Scientist: Which surface of the target, a JAB domain-containing protein from the TACK group, does this nanobody cover?

The target sequence is: MKVSMGRMLLEAMLGLAREQHPHEVVLLLRGRTKGDTVRVEDFLVPPLAVGGSGFAEFPLHMLPIDFSIVGTAHSHPSGVLRPSVGDLNHFYGRIMILLAHPYTLTKAAAFNARGERLPIEVRD

The starting nanobody is: QVQLQESGGGLVQAGGSLRLSCAASGNTVSNLPMGWYRQAPGKEREFVAGIFGGGTFYADSVKGRFTISRDNAKNTVYLQMNSLKPEDTAVYYCAAEDGILDETYWGQGTQVTVSS

A model of the two together, with the target as the first chain:
Amino acid sequence: MKVSMGRMLLEAMLGLAREQHPHEVVLLLRGRTKGDTVRVEDFLVPPLAVGGSGFAEFPLHMLPIDFSIVGTAHSHPSGVLRPSVGDLNHFYGRIMILLAHPYTLTKAAAFNARGERLPIEVRD
Amino acid sequence: QVQLQESGGGLVQAGGSLRLSCAASGNTVSNLPMGWYRQAPGKEREFVAGIFGGGTFYADSVKGRFTISRDNAKNTVYLQMNSLKPEDTAVYYCAAEDGILDETYWGQGTQVTVSS
């Protein structure tokens, strides 16, 4: 399984994480699965993700059923580009994208529910 | 399908300002992520600024100096460039992303030259 997304969309996610630093940002990812590829087409900033709350405290169980949501993204102000056990226990959808300080393109990574890294193809 | 036309480039002295415009036309262009990239001679194209979902996003090198905006009635995106520096010299490209069609559309570019 691999992830595909546009360059400008990824830059927007990294920019939001940068604006919120050192607070965590949490995003819902919209898209579709085509074959072995999860294509991220859009993101949402959920109204419950207010500054000071981390990803592990985000109420995923309160989300409506929305088949266009393919996963989540959140930021790691620590700079660690690996999911914690808490992140994996809070996994939602097909993919999890981490955005780690200093929020450059090389500091974005995608993971499956088992914490295995997935390739991201960035379209430019 | 989507055509992008930049305008507003030119020669300006350091500390000066320019406003770039990107007019979008074609089948459908409303509410796409749109923005600006630039490419200096001998360098890779780099992201400058974007606008999507009511939000704006900037590369660190231009934050506080450049402002992106959108006039949906005219299908036009603007880049106001203030406090220009010689390192801002580049060809500036407008881009629009269509994630549903898996396509990125590019303009032909407009030259911005900042002299010291």

Colleague: It covers the target's helix from Arg7 to Glu19, with hydrophobic Met8, Leu9 and Ala12, and reaches across to the target's Arg39, Arg123 and Asp124. All structures and binding effects here, however plausible, are computed rather than measured. Numbering is sequential along each chain, not by an antibody scheme.

Scientist: With that nanobody as the parent, what do F57W and Y58M do?

Colleague: In CDR2, Phe57 rests on the target's Ala12 and Leu16, while Tyr58 grazes its Arg18. The pair is predicted to be severely damaging. No reliable binding pose emerges. Tryptophan may be too bulky against the helix, but either substitution could be responsible.

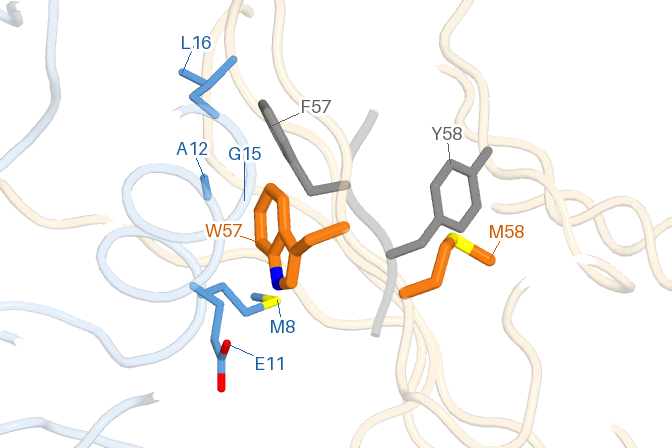
F57W near target Ala12 and Leu16, with the old side chain gray, the new one orange and target residues blue. Only one of the repeated predictions is pictured each time, with dashes for its possible hydrogen bonds; the description keeps to bonds found in a majority of the models.

Scientist: What about E97Q with D102S?

Colleague: Both are in CDR3. Glu97 hydrogen-bonds to the backbone of target Arg7, Met8 and Leu9, and Asp102 forms salt bridges with target Arg39 and Arg123. This design is a far poorer predicted binder, with no dependable pose. Carboxylates suit both arginines and the exposed amides at a helix's start, so either lost charge could matter.

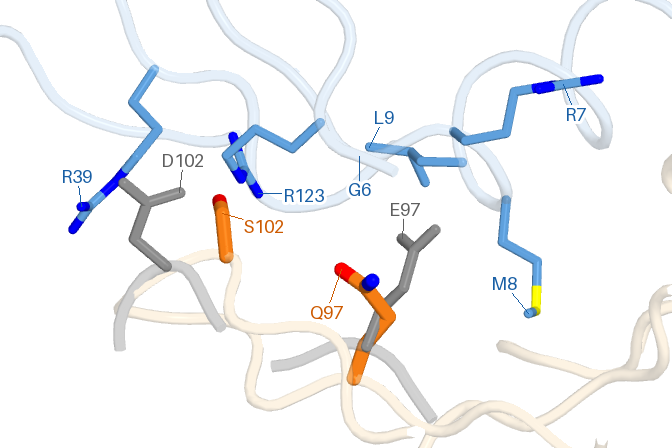
E97Q and D102S, laid onto the parent's pose, near target Arg7, Met8, Arg39 and Arg123.

Scientist: And F52D with T104V?

Colleague: Phe52 in CDR2 lies against target Leu9, and Thr104 in CDR3 brushes target Asp124. The design is far inferior by the score, and its placement is uncertain. An aspartate near target Leu9 and Asp42 might lose hydrophobic contact and add repulsion, though T104V could contribute.

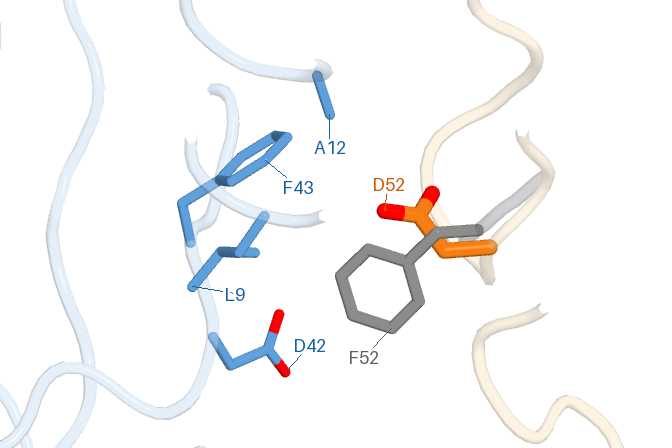
F52D, laid onto the parent's pose, near target Leu9, Asp42 and Phe43.

Scientist: What does G35S do?

Colleague: Gly35 in CDR1 only just reaches target Met8. Serine is predicted to be highly damaging, leaving no trustworthy pose. There may be no room for a side chain beside the methionine.

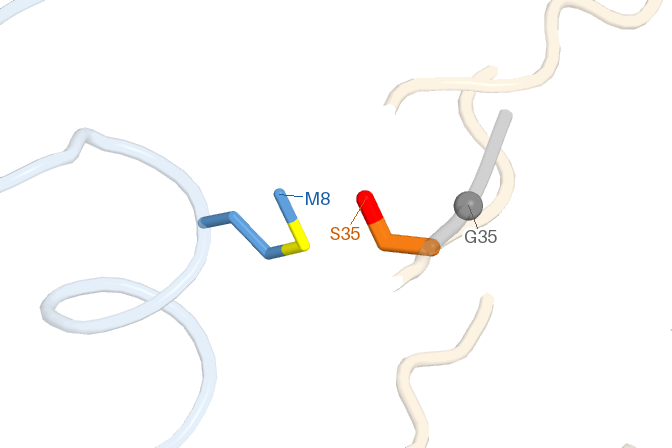
G35S beside target Met8.

Scientist: How do F57K and D102S fare?

Colleague: Phe57 covers target Ala12 and Leu16, and Asp102 pairs with target Arg39 and Arg123. The result is a poorer predicted binder. Its pose is unresolved, and the cost could come from losing the ring, the charge or both.

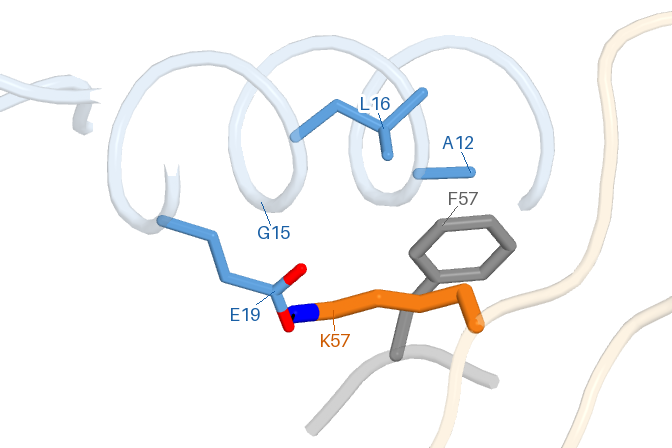
F57K near target Ala12, Leu16 and Glu19.

Scientist: What happens with G99L?

Colleague: Gly99 in CDR3 hydrogen-bonds through its backbone to target Arg39. By the score, leucine is greatly inferior. No convincing complex forms in the prediction, perhaps because the branched side chain crowds the target or reshapes the loop.

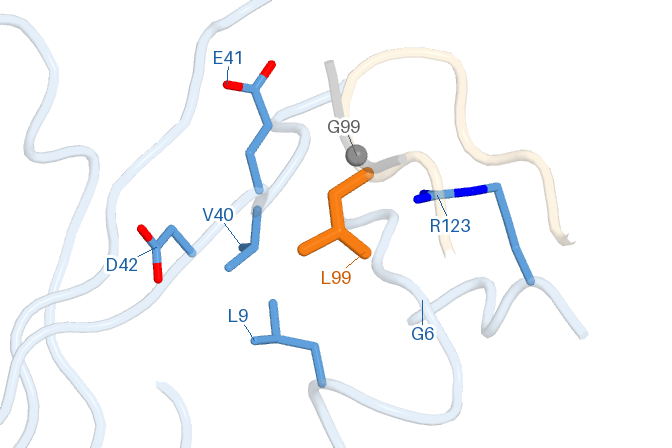
G99L, laid onto the parent's pose, near target Leu9, Glu41 and Arg123.

Scientist: And A95V?

Colleague: Ala95, at the base of CDR3, lightly touches target Met8. The substitution is predicted to be advantageous, and this design becomes the parent. Valine still only grazes that methionine. Elsewhere, binder Ile100 gains contact with target Arg32 and binder Asp102 hydrogen-bonds to target Ser4, while binder Asp60 loses its packing against target Arg18 and binder Gly99 its backbone bond. A small shift in seating may be responsible.

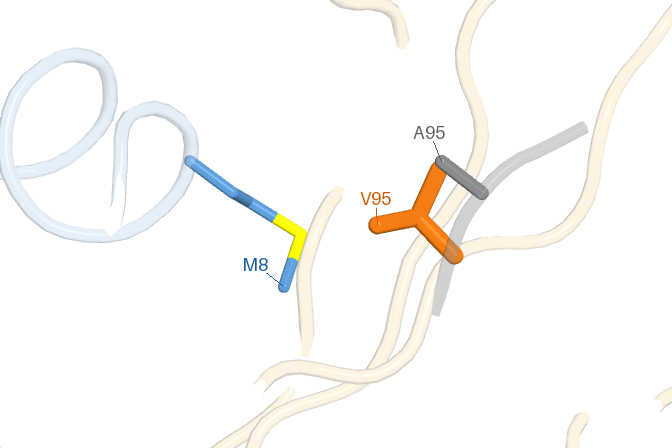
A95V beside target Met8.

Scientist: What does P33I do to this parent?

Colleague: Pro33 in CDR1 skims target Met8, Glu41 and Asp42. The design is a much poorer predicted binder. With no reliable pose, I can only suggest that isoleucine fits badly among its present neighbors.

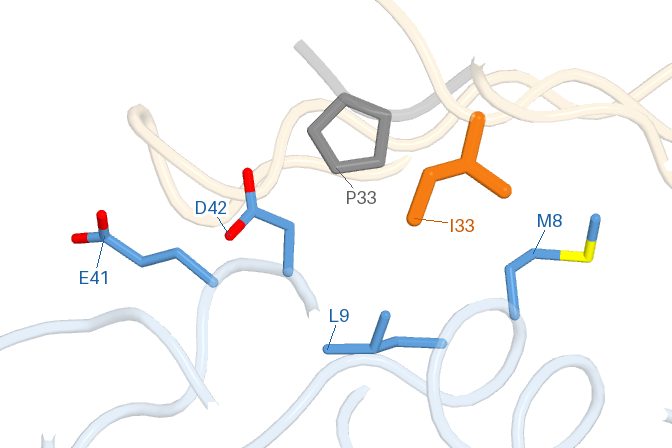
P33I near target Met8, Leu9, Glu41 and Asp42.

Scientist: How about P33A with E97D?

Colleague: Pro33 makes those same light contacts, and Glu97 bonds to the start of the target helix. Together the substitutions are predicted to be very damaging, and the pose is uncertain. Aspartate keeps the charge but may fall short of the backbone. Losing the proline could also hurt.

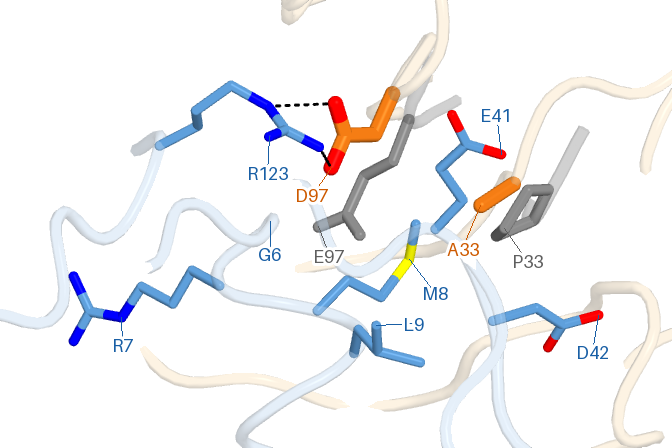
P33A and E97D near target Arg7, Met8, Leu9 and Asp42.

Scientist: And G99T with E103G?

Colleague: In this parent, Gly99 is at the edge of contact with target Arg39, Glu41 and Arg123, and the backbone of CDR3's Glu103 bonds to that Arg123. This design is far inferior by the score and cannot be placed confidently. Removing one glycine and adding another may change the loop's preferred shape.

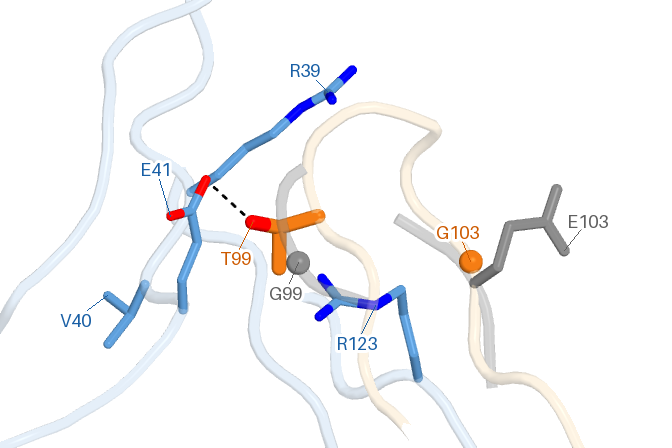
G99T and E103G near target Arg39, Glu41 and Arg123.

Scientist: What comes of P33I with F52H?

Colleague: Pro33 has only glancing contacts, while Phe52 now lies against target Met8, Leu9, Ala12 and Phe43. The combination is a better predicted binder and becomes the parent. Ile33 settles onto target Met8 and Leu9, and His52 hydrogen-bonds to target Asp42 while touching Phe43. Binder Phe57 and Tyr58 gain helix contacts, although CDR3 loses some of its own.

Since P33I alone is strongly disfavored, its effect appears to depend on position 52. The smaller histidine may make room for isoleucine, but no design tests F52H alone.

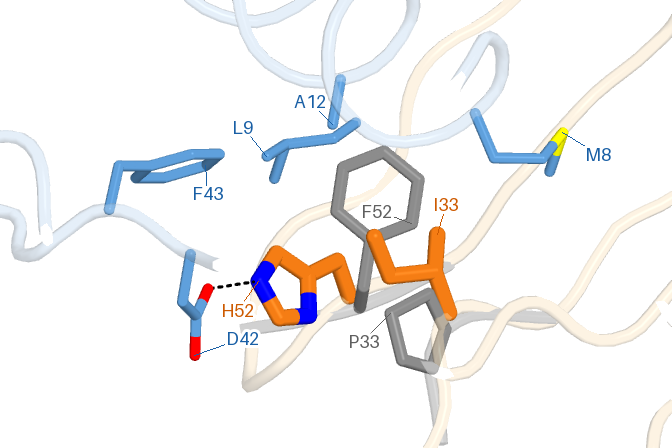
P33I and F52H, with the old binder laid onto the new pose, near target Met8, Leu9, Asp42 and Phe43.

Scientist: What about Y58F with T104D?

Colleague: Tyr58's backbone bonds to target Arg18, and Thr104 rests against target Asp124. The pair is predicted to be damaging. Asp104 gains a salt bridge with target Arg123, but Phe58 scarcely reaches the target's Arg18, and binder Phe47 and Phe57 come off target Met8. Those losses may outweigh the bridge.

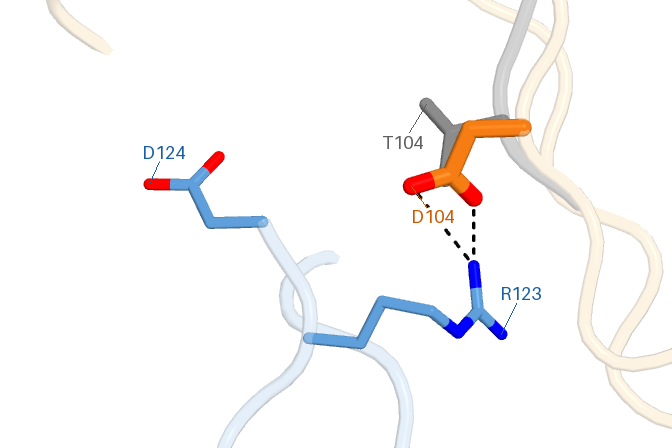
T104D near target Arg123 and Asp124.

Scientist: And L101Q with T104K?

Colleague: Leu101 in CDR3 brushes target Arg39, and Thr104 sits against target Asp124. This is a far poorer predicted binder. Lys104 forms a salt bridge with that aspartate, while Gln101 has no lasting contact. Binder Tyr37, Phe47 and Phe57 lose packing at the start of the target helix, which a peripheral charge pair probably cannot replace.

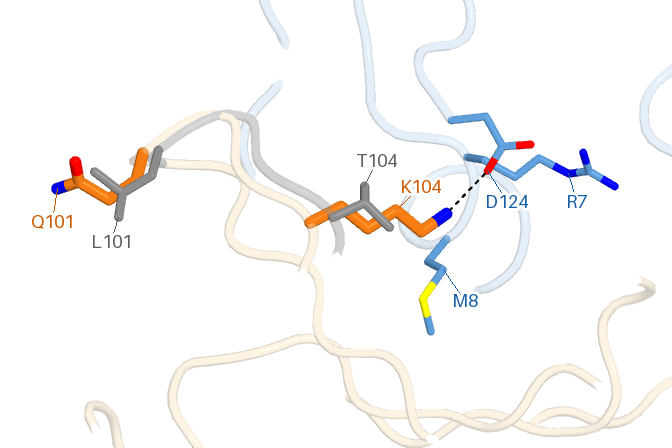
L101Q and T104K with target Arg7, Met8 and Asp124.

Scientist: How do F57N and G99N fare?

Colleague: Phe57 covers target Met8, Glu11 and Ala12, and Gly99 again has its backbone bond to target Arg39. These substitutions are predicted to be tolerated, with essentially no change, so the parent stays. Asn57 hydrogen-bonds to the backbone of target Glu11, while Asn99 meets target Glu41 and bonds to Arg123. The polar contacts may offset the missing ring.

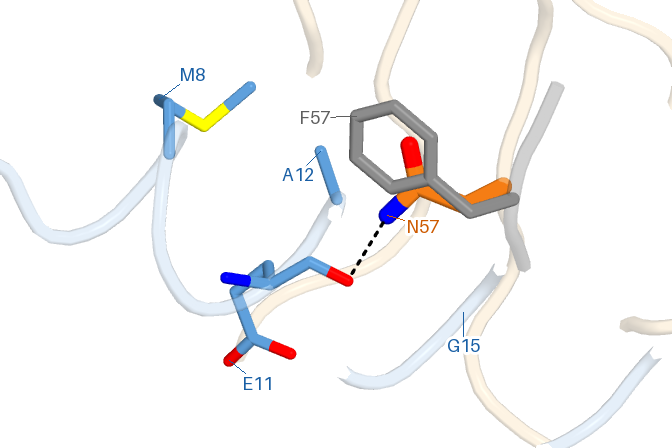
F57N near target Met8, Glu11 and Ala12.

Scientist: What of H52G with G99Q?

Colleague: His52 engages target Asp42 and Phe43, and Gly99 bonds to target Arg39. By the score, the design is much inferior. Gly52 makes no steady contact, while Gln99 leans on target Glu41. Losing histidine's bond and packing is a plausible cause, though it is not isolated.

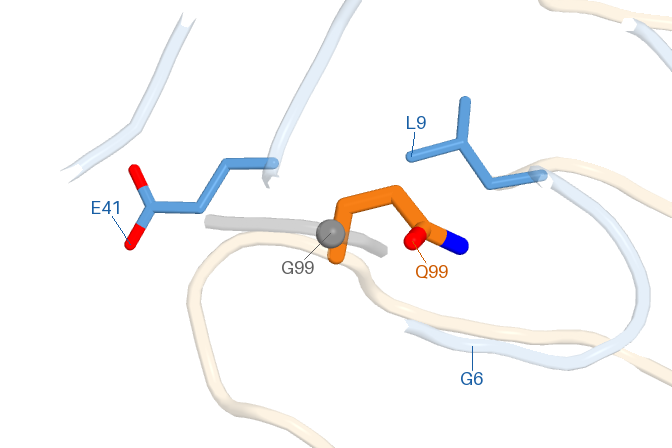
G99Q near target Gly6, Leu9 and Glu41.

Scientist: And E97R?

Colleague: Glu97 nestles against target Gly6 and Met8 and bonds to the helix's first backbone groups. Arginine is predicted to be severely damaging, with no credible pose. A long, positive side chain probably cannot stand in for a hydrogen-bond acceptor at the helix's partially positive end.

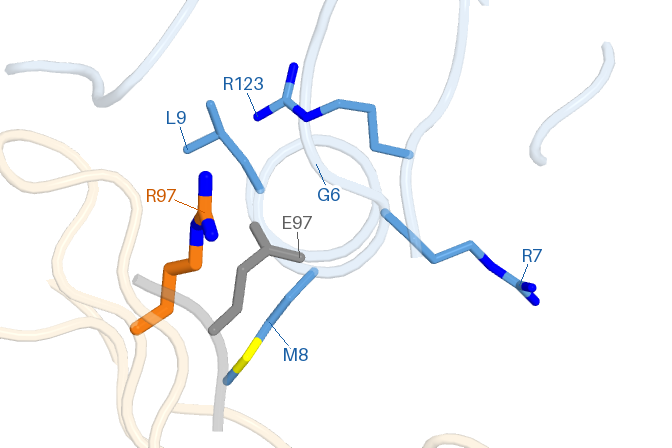
E97R near target Gly6, Arg7, Met8 and Leu9.

Scientist: What do I33V and I100V do?

Colleague: Ile33 covers target Met8 and Leu9, and Ile100's backbone bonds to target Arg39. They yield a poorer predicted binder. Val33 keeps the same partners, and Val100 adds contacts with target Arg32 and Glu41. However, framework residues Tyr37 and Phe47 lose packing against the target helix, which may explain the decline.

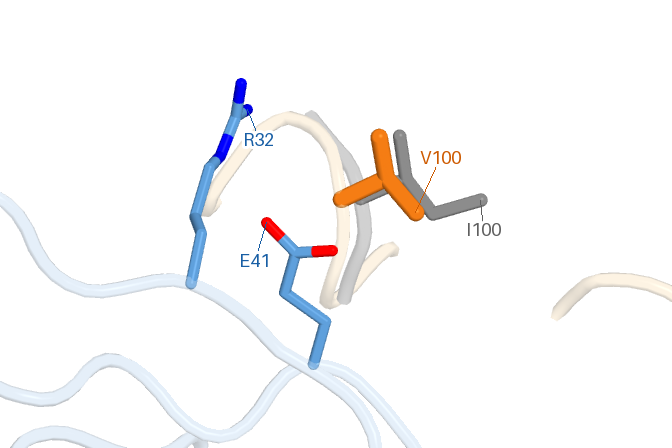
I100V near target Arg32 and Glu41.

Scientist: How about I33L with Y58I?

Colleague: Ile33 sits on target Met8 and Leu9, and Tyr58 has its backbone bond to target Arg18. The design is inferior by the score. Leu33 keeps both contacts, but the backbone bonds at binder positions 58 and 99 disappear, even as binder Asp102 gains a salt bridge with target Arg39. Side-chain shape may matter beyond hydrophobicity.

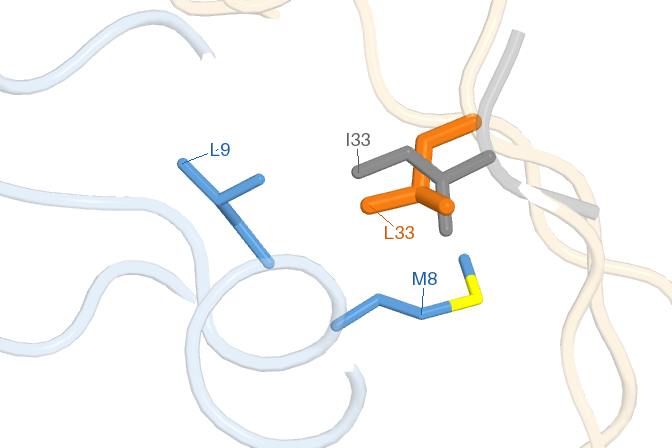
I33L beside target Met8 and Leu9.

Scientist: And V95A with L101R?

Colleague: Val95 grazes target Met8, and Leu101 grazes target Arg39. The pair is predicted to be advantageous and is carried forward. Ala95 remains a marginal contact, and Arg101 has no steady partner. Binder Asp102 gains a salt bridge with target Arg39, while binder Tyr37, Phe57 and Tyr58 shed some helix contacts. The contacts do not clearly explain the gain, particularly as alanine reverses a previously favorable substitution.

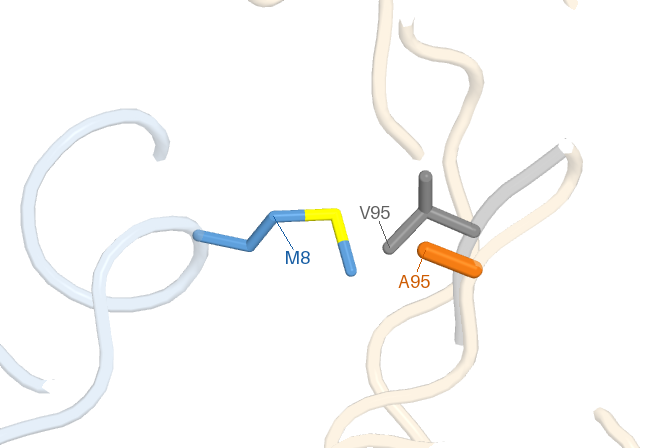
V95A beside target Met8.

Scientist: Which design is best overall?

Colleague: That one. It differs from the start by P33I, F52H and L101R, and is a far better predicted binder, with a confidently modelled interface.

Its sequence is: QVQLQESGGGLVQAGGSLRLSCAASGNTVSNLIMGWYRQAPGKEREFVAGIHGGGTFYADSVKGRFTISRDNAKNTVYLQMNSLKPEDTAVYYCAAEDGIRDETYWGQGTQVTVSS

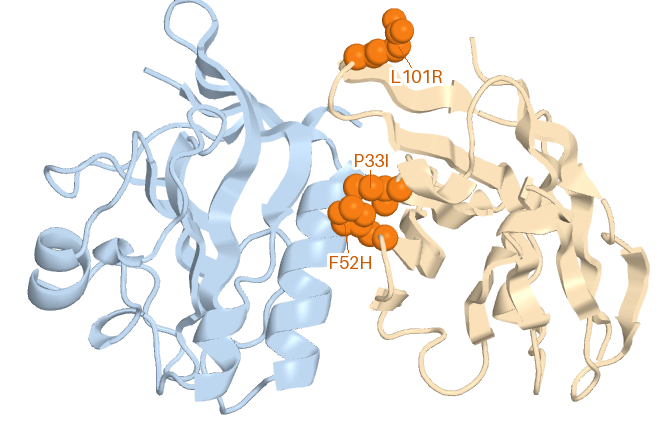
The whole final complex, with the target pale blue, the binder pale orange and side chains that differ from the start as orange spheres.

Scientist: So what does this target want from a binder?

Colleague: The predictions favor hydrophobic cover for the target helix around Met8, Leu9 and Ala12, supplied by binder Ile33, Tyr37, Phe47 and Phe57. Isoleucine at 33 is favored alongside binder His52, which offers a hydrogen bond to target Asp42 and a ring to target Phe43. They also favor keeping two acids in CDR3: Glu97 to cap the target helix, and Asp102 to pair with target Arg39 and Arg123, although the latter is never changed alone. Backbone bonds from binder Ile100 and Glu103 engage those same arginines.

On the binder, the predictions argue against a positive charge at 97, even a small serine at 35, and leucine at 99, though asparagines at 57 and 99 together are tolerated. They also disfavor designs that gain a salt bridge at the rim while giving up aromatic packing on the target helix.